# Side-chain choices in a minibinder for phosphoribosyl-AMP cyclohydrolase

The target is phosphoribosyl-AMP cyclohydrolase, an enzyme of histidine biosynthesis. The site is made largely of loops and strands, with charged residues flanking aromatic and nonpolar patches.

Target sequence: MLPLKFHEGGLIPVIVQDQKTREVLMMAYANEEAVRLTESTGSAHYYSRSRKKIWKKGEESGHFQKVGRILVDCDEDCLIYEVEQTGAACHTGYRTCFYRTLDGVTIGEKIFDPEKVYGKTGH

Starting 77-residue binder: GLSFREMVEDVLEKAANREYTLEQTMEGMEKLFLEHRELAELMFKVEDEYKEKYKGNSFFMYAMEAVNMHLDKLEDQ

A model of the two together, with the target as the first chain:
Amino acid sequence: MLPLKFHEGGLIPVIVQDQKTREVLMMAYANEEAVRLTESTGSAHYYSRSRKKIWKKGEESGHFQKVGRILVDCDEDCLIYEVEQTGAACHTGYRTCFYRTLDGVTIGEKIFDPEKVYGKTGH
Amino acid sequence: GLSFREMVEDVLEKAANREYTLEQTMEGMEKLFLEHRELAELMFKVEDEYKEKYKGNSFFMYAMEAVNMHLDKLEDQ
Repeated sequence: MLPLKFHEGGLIPVIVQDQKTREVLMMAYANEEAVRLTESTGSAHYYSRSRKKIWKKGEESGHFQKVGRILVDCDEDCLIYEVEQTGAACHTGYRTCFYRTLDGVTIGEKIFDPEKVYGKTGH
Repeated sequence: GLSFREMVEDVLEKAANREYTLEQTMEGMEKLFLEHRELAELMFKVEDEYKEKYKGNSFFMYAMEAVNMHLDKLEDQ
């Protein structure tokens, strides 16, 4: 493993990219342990700053990120997880979290709608 | 009124029984988090208890991952 340069709090920013479409799906933070877990298991792990806890994307939602390659930027202080994304990467139900332009125009489509999938009564 | 624990439980119960939509669940948790940052550990402990209690509730579990992702973004503010 290359010597990574972690930012304050022991975190490194991670850009998550769809391995097939090349779309940027989301951004999150990982600590060293989360990066090692991702490498060893092939499943994306991140560090929640608010919860102060490692979390595995999809463990609760089913929208897992299977990691193919981990790319390291030229300064060794940022990562790309190249992933096979099951379902939606964004909790809003869009495949990516970058579904709006800065001026507010929606440019993506919702591919997962919990209201439709689970129904009003939860069936 | 309600203690902080009870306020968190109220949001989580309404999510689990589908009284709240995903958006309402996230807004409720966001408000409690921002207004009571010093009690975040308790909030997350209650959340963990509810994830165990409702682990067969697919909507609830989805909402909990959404809350985690959303609240983590607030650390950038």

All structures and outcomes here come from computation rather than laboratory measurement. Each variant is compared with the parent sequence, the best binder up to that point.

## M61R

What happens when arginine replaces Met61 in the binder's helix 4?

Result: M61R is predicted to be strongly damaging. Met61 rests against target Glu60, and although arginine might seem a natural partner for that acid, the variant has no reliable modelled placement.

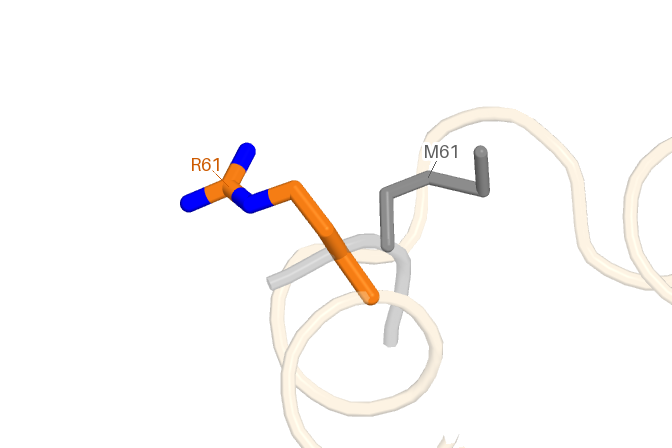
M61R, with the parent overlaid on the new pose: old side chain gray, new orange, and target residues, blue elsewhere, too distant to draw. The close-ups each come from a single predicted structure, whose polar contacts are dashed; the text follows the consensus of the predictions, so the two can differ.

## N68D and E75V

How does helix 4 respond to aspartate at 68 together with valine at 75?

Result: The predicted effect is positive, and both mutations enter the parent sequence. Position 68 trades a hydrogen bond to target Ser48 for a salt bridge with target Arg51. Position 75 keeps contact with target Arg49 but leaves Ser50. Neither mutation can be credited alone.

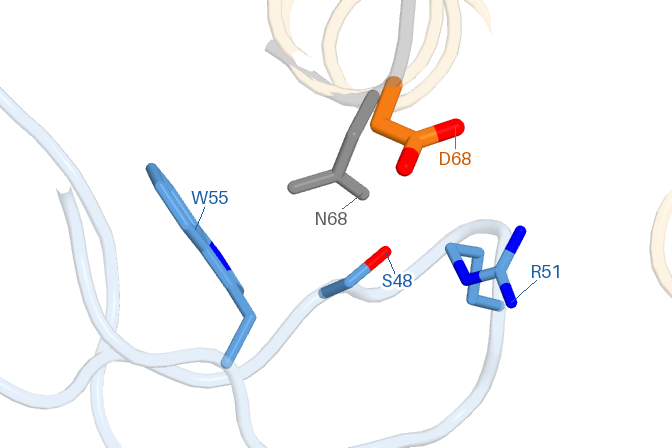
N68D with target Ser48, Arg51 and Trp55.

## Y62T

Can threonine stand in for Tyr62 in helix 4?

Result: The predicted effect is strongly negative. Tyr62 lies against target Ser61, His91, Phe112, Pro114 and Tyr118 and hydrogen-bonds to the His91 backbone. Threonine keeps only Ser61, probably being too short to span this pocket.

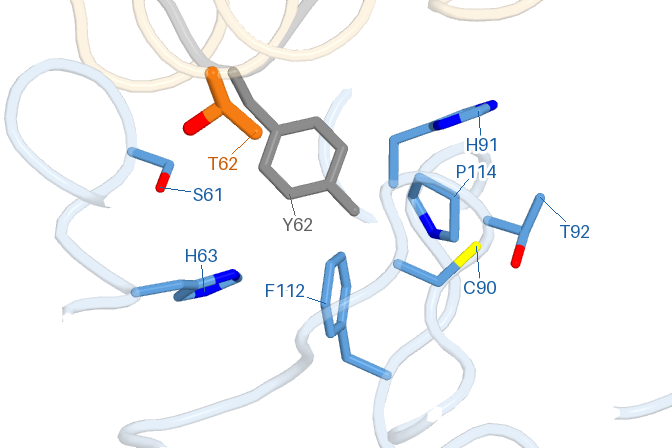
Y62T with target residues including Ser61, His91, Phe112 and Pro114.

## F44Q

What follows when Phe44 in helix 3 becomes glutamine?

Result: F44Q is predicted to be damaging. Phenylalanine covers target Ser50 and Arg51, whereas glutamine contacts only Arg51. Its new hydrogen bond there apparently fails to compensate, and binder Asp48 loses its salt bridge to that arginine.

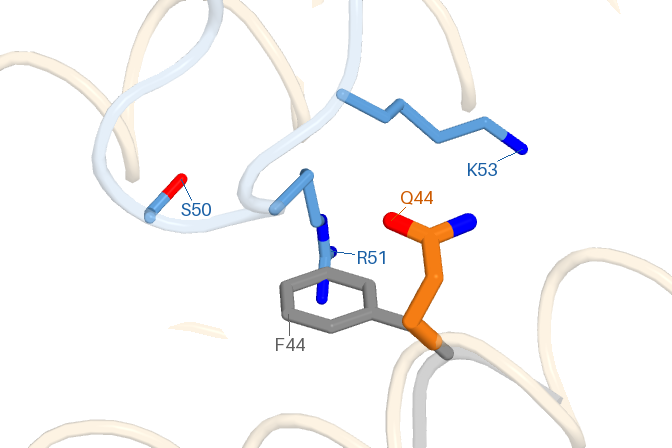
F44Q with target Ser50, Arg51 and Lys53.

## N57Y

How does tyrosine fare in place of the binder's loop residue Asn57?

Result: A large negative effect is predicted. Asn57 only grazes target Thr121 and Gly122, yet with tyrosine the complex cannot be modelled reliably. These faint contacts do not explain the loss.

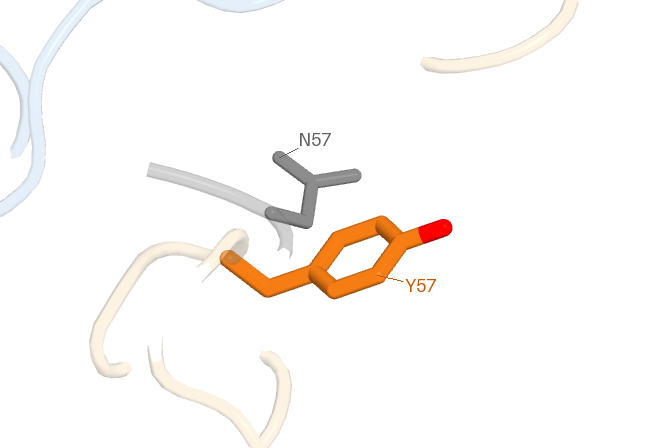
N57Y, with the parent overlaid on the new pose and no target residue near enough to draw.

## N57L and Y62V

What if leucine takes that loop position while valine replaces binder Tyr62?

Result: The pair is predicted to be severely damaging, leaving the binder's placement uncertain. Losing the ring that contacts target His91 and Phe112 is a plausible cause, given Y62T, but the mutations are not separated here.

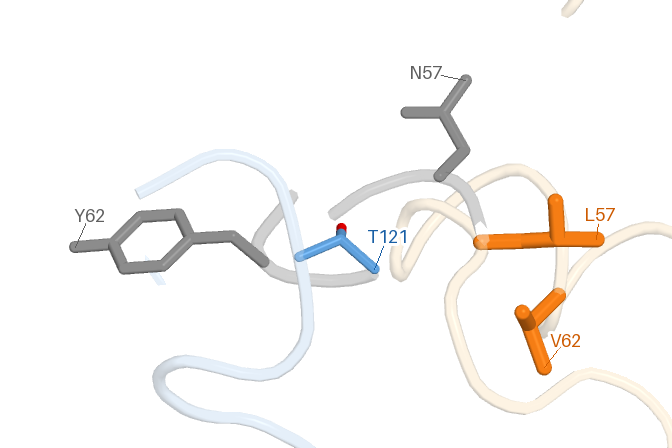
Y62V and N57L with target Thr121, the parent overlaid on the new pose.

## L74V

Does shortening Leu74 to valine in helix 4 matter?

Result: L74V is predicted to be advantageous and is carried forward. Neither side chain touches the target consistently, so the contacts offer no explanation.

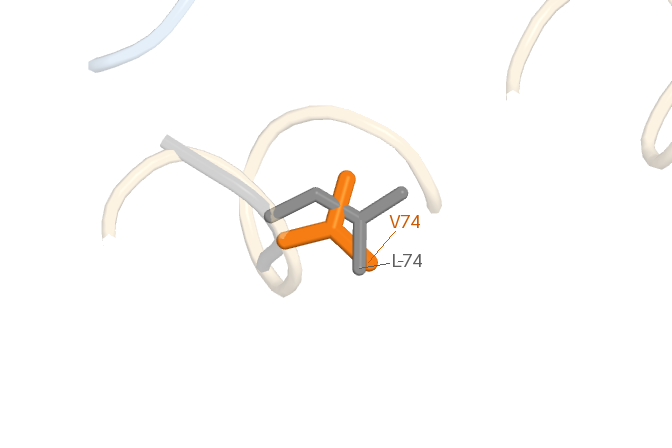
L74V, with no target residue near enough to draw.

## M69Y

What does an aromatic ring do in place of Met69 in helix 4?

Result: The predicted effect is negative. Methionine fits against target Met26, Trp55 and Lys57. Tyrosine gains a hydrogen bond to the target's Met27 backbone but loses Lys57, suggesting that a flexible chain suits this surface better.

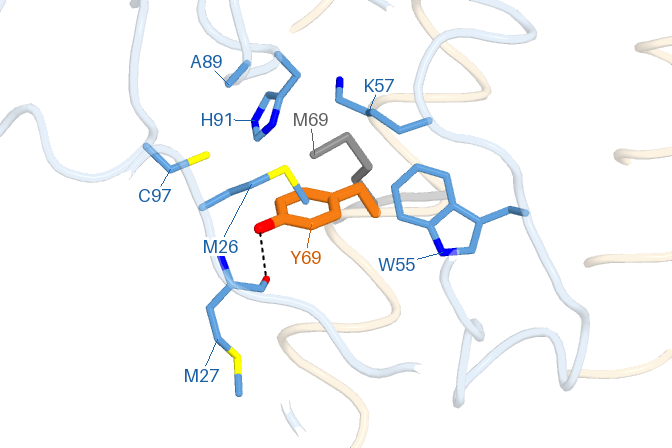
M69Y with target residues including Met26, Met27, Trp55 and Lys57.

## D68L

How does leucine compare with Asp68 in helix 4?

Result: D68L is predicted to be advantageous and joins the parent sequence. Aspartate pairs with target Arg51 but sits near the like charge of target Glu60. Leucine nestles against target Ser48, Arg51 and Trp55. Broader packing and relief from repulsion probably outweigh the lost salt bridge.

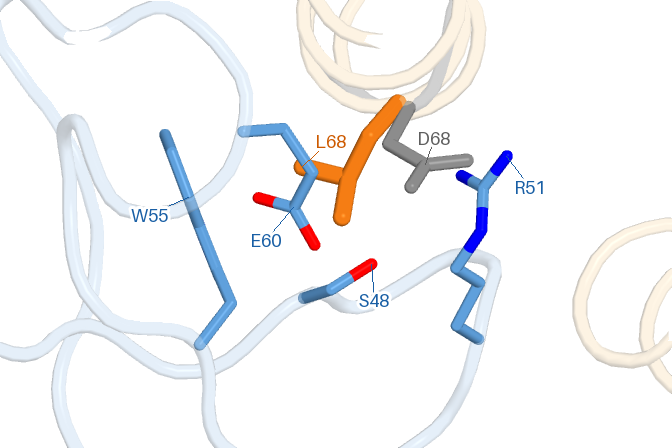
D68L with target Ser48, Arg51, Trp55 and Glu60.

## M61N

What is the effect of asparagine at binder Met61?

Result: This variant's predicted effect is negative. Methionine's packing against target Glu60 dwindles to a light touch on Glu60 and Ser61. Together with M61R, this suggests a preference for a long, uncharged chain.

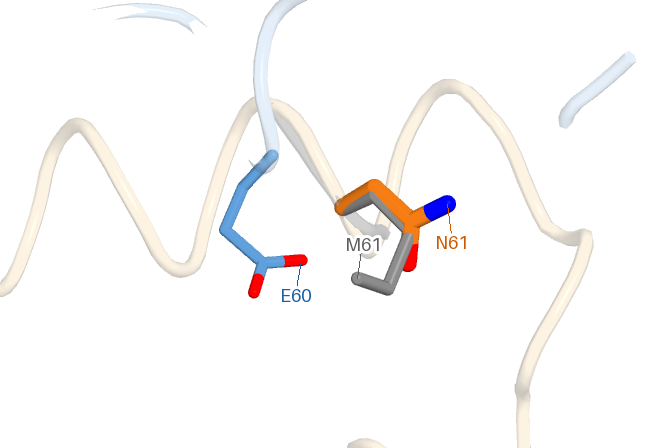
M61N with target Glu60.

## M69N

How does the same exchange play out at binder Met69?

Result: M69N is predicted to be highly damaging. Methionine now contacts target Met26, Trp55, Lys57 and His91, while asparagine merely brushes His91. The short polar group likely leaves this patch uncovered.

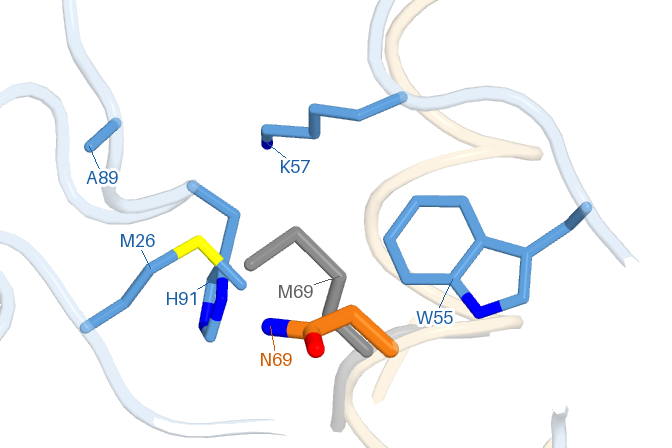
M69N with target Met26, Trp55, Lys57, Ala89 and His91.

## E65G

What happens when Glu65 in helix 4 becomes glycine?

Result: A negative effect is predicted. Glu65 forms a salt bridge with target Lys57, hydrogen-bonds to target Gly58 and Ser61, and leans on target Trp55. Glycine gives up this network and may also loosen the helix.

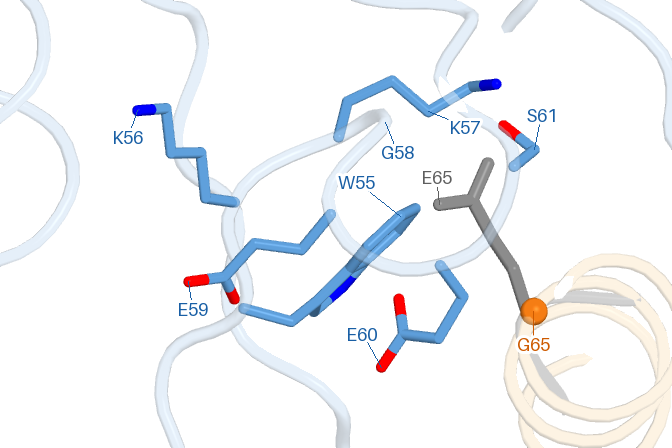
E65G with target residues Trp55 through Ser61.

## K51H

Can histidine take over from Lys51 in helix 3?

Result: The mutation is predicted to be damaging. A salt bridge with target Glu60 becomes a simple packing contact, presumably because histidine is shorter and mostly neutral.

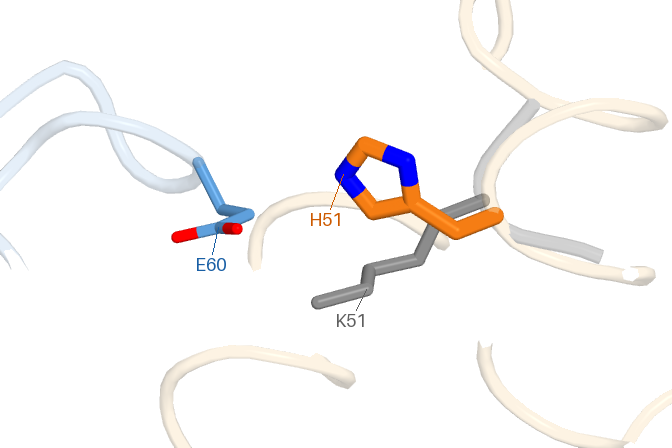
K51H with target Glu60.

## S58P

How does proline behave in place of Ser58, at the start of helix 4?

Result: S58P is predicted to be tolerated, with essentially no change, and the parent sequence keeps serine. Both residues contact target Tyr118, and a helix's first turn often accommodates proline.

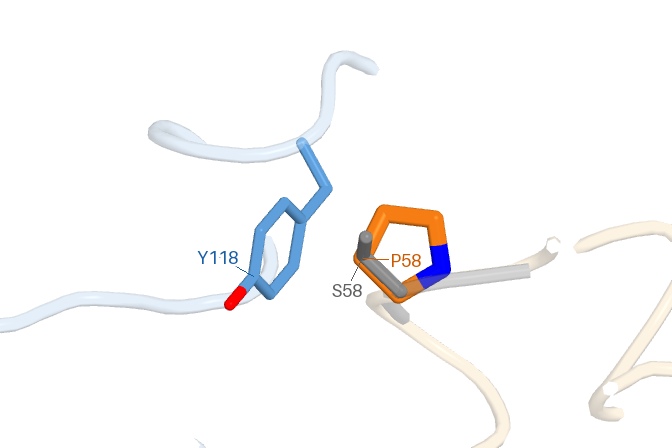
S58P with target Tyr118.

## A66Y

What comes of exchanging Ala66 in helix 4 for tyrosine?

Result: The predicted effect is sharply negative. Alanine sits against target His91, whereas the tyrosine variant finds no dependable docking position. There is probably no room for a ring.

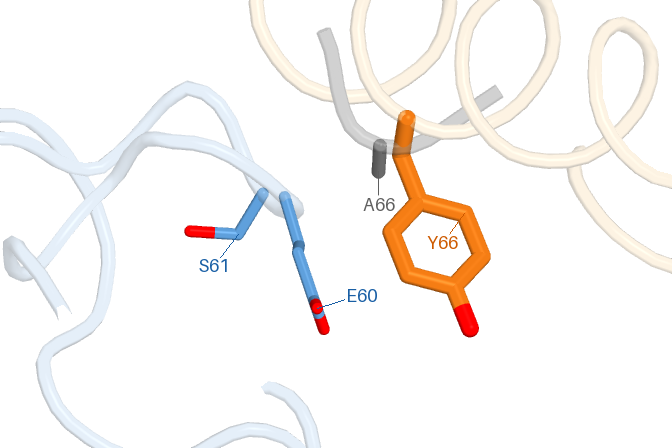
A66Y with target Glu60 and Ser61, the parent overlaid on the new pose.

## D72N

What if Asp72 in helix 4 becomes its amide, asparagine?

Result: D72N is predicted to be very damaging. Aspartate hydrogen-bonds to target Ser48 and Ser50 and to the target backbone at Arg49 and Ser50. Asparagine only touches target Trp55. This cluster of hydrogen-bond donors appears to favor a carboxylate.

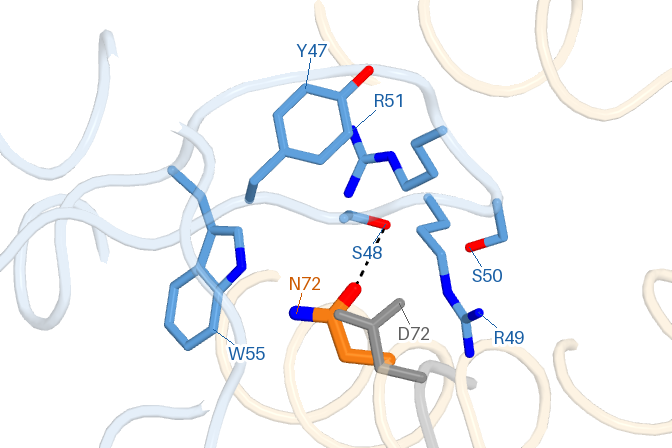
D72N with target residues including Ser48, Arg49, Ser50 and Trp55.

## E47H

How does histidine compare with Glu47 in helix 3?

Result: A strongly negative effect is predicted. Glu47 forms a salt bridge with target Arg51, while histidine makes no lasting target contact. Binder Asp48 picks up a bridge to that arginine, apparently without making up the loss.

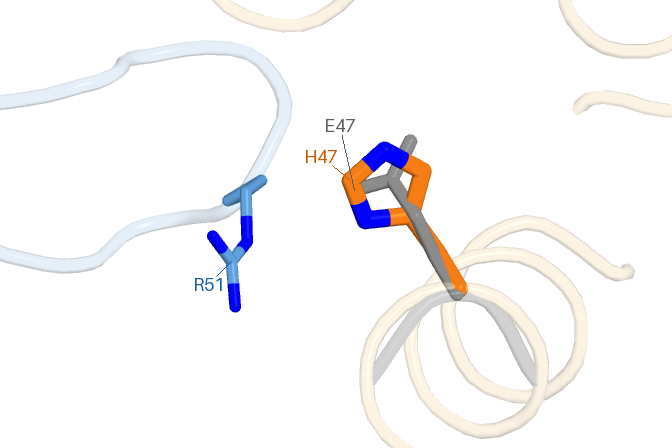
E47H with target Arg51.

## The final design

The best design carries N68L (by way of aspartate), L74V and E75V. Together they are predicted to be strongly advantageous over the start, and the interface is modelled with confidence.

Final sequence: GLSFREMVEDVLEKAANREYTLEQTMEGMEKLFLEHRELAELMFKVEDEYKEKYKGNSFFMYAMEAVLMHLDKVVDQ

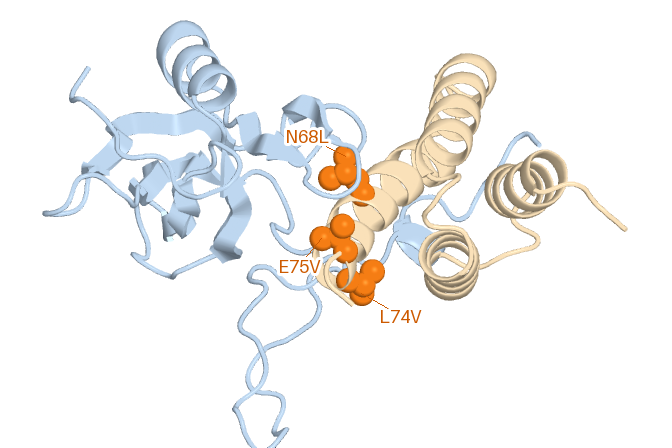
The final complex, target pale blue and binder pale orange, with side chains that differ from the start as orange spheres.

## What this target wants from a binder

The predictions favor an interface carried by the binder's helix 4. Packing calls for tyrosine at 62, methionines at 61 and 69, a small residue at 66 and leucine at 68. Acids are preferred at 65 and 72, where they meet the target's Lys57–Ser61 and Ser48–Ser50 segments. On helix 3, binder Phe44 and Glu47 suit target Arg51, and binder Lys51 suits target Glu60.

The predictions argue against tyrosine at binder positions 57, 66 and 69, arginine at 61, short replacements at 61, 62 and 69, and removing the charged side chains at 47, 51, 65 and 72.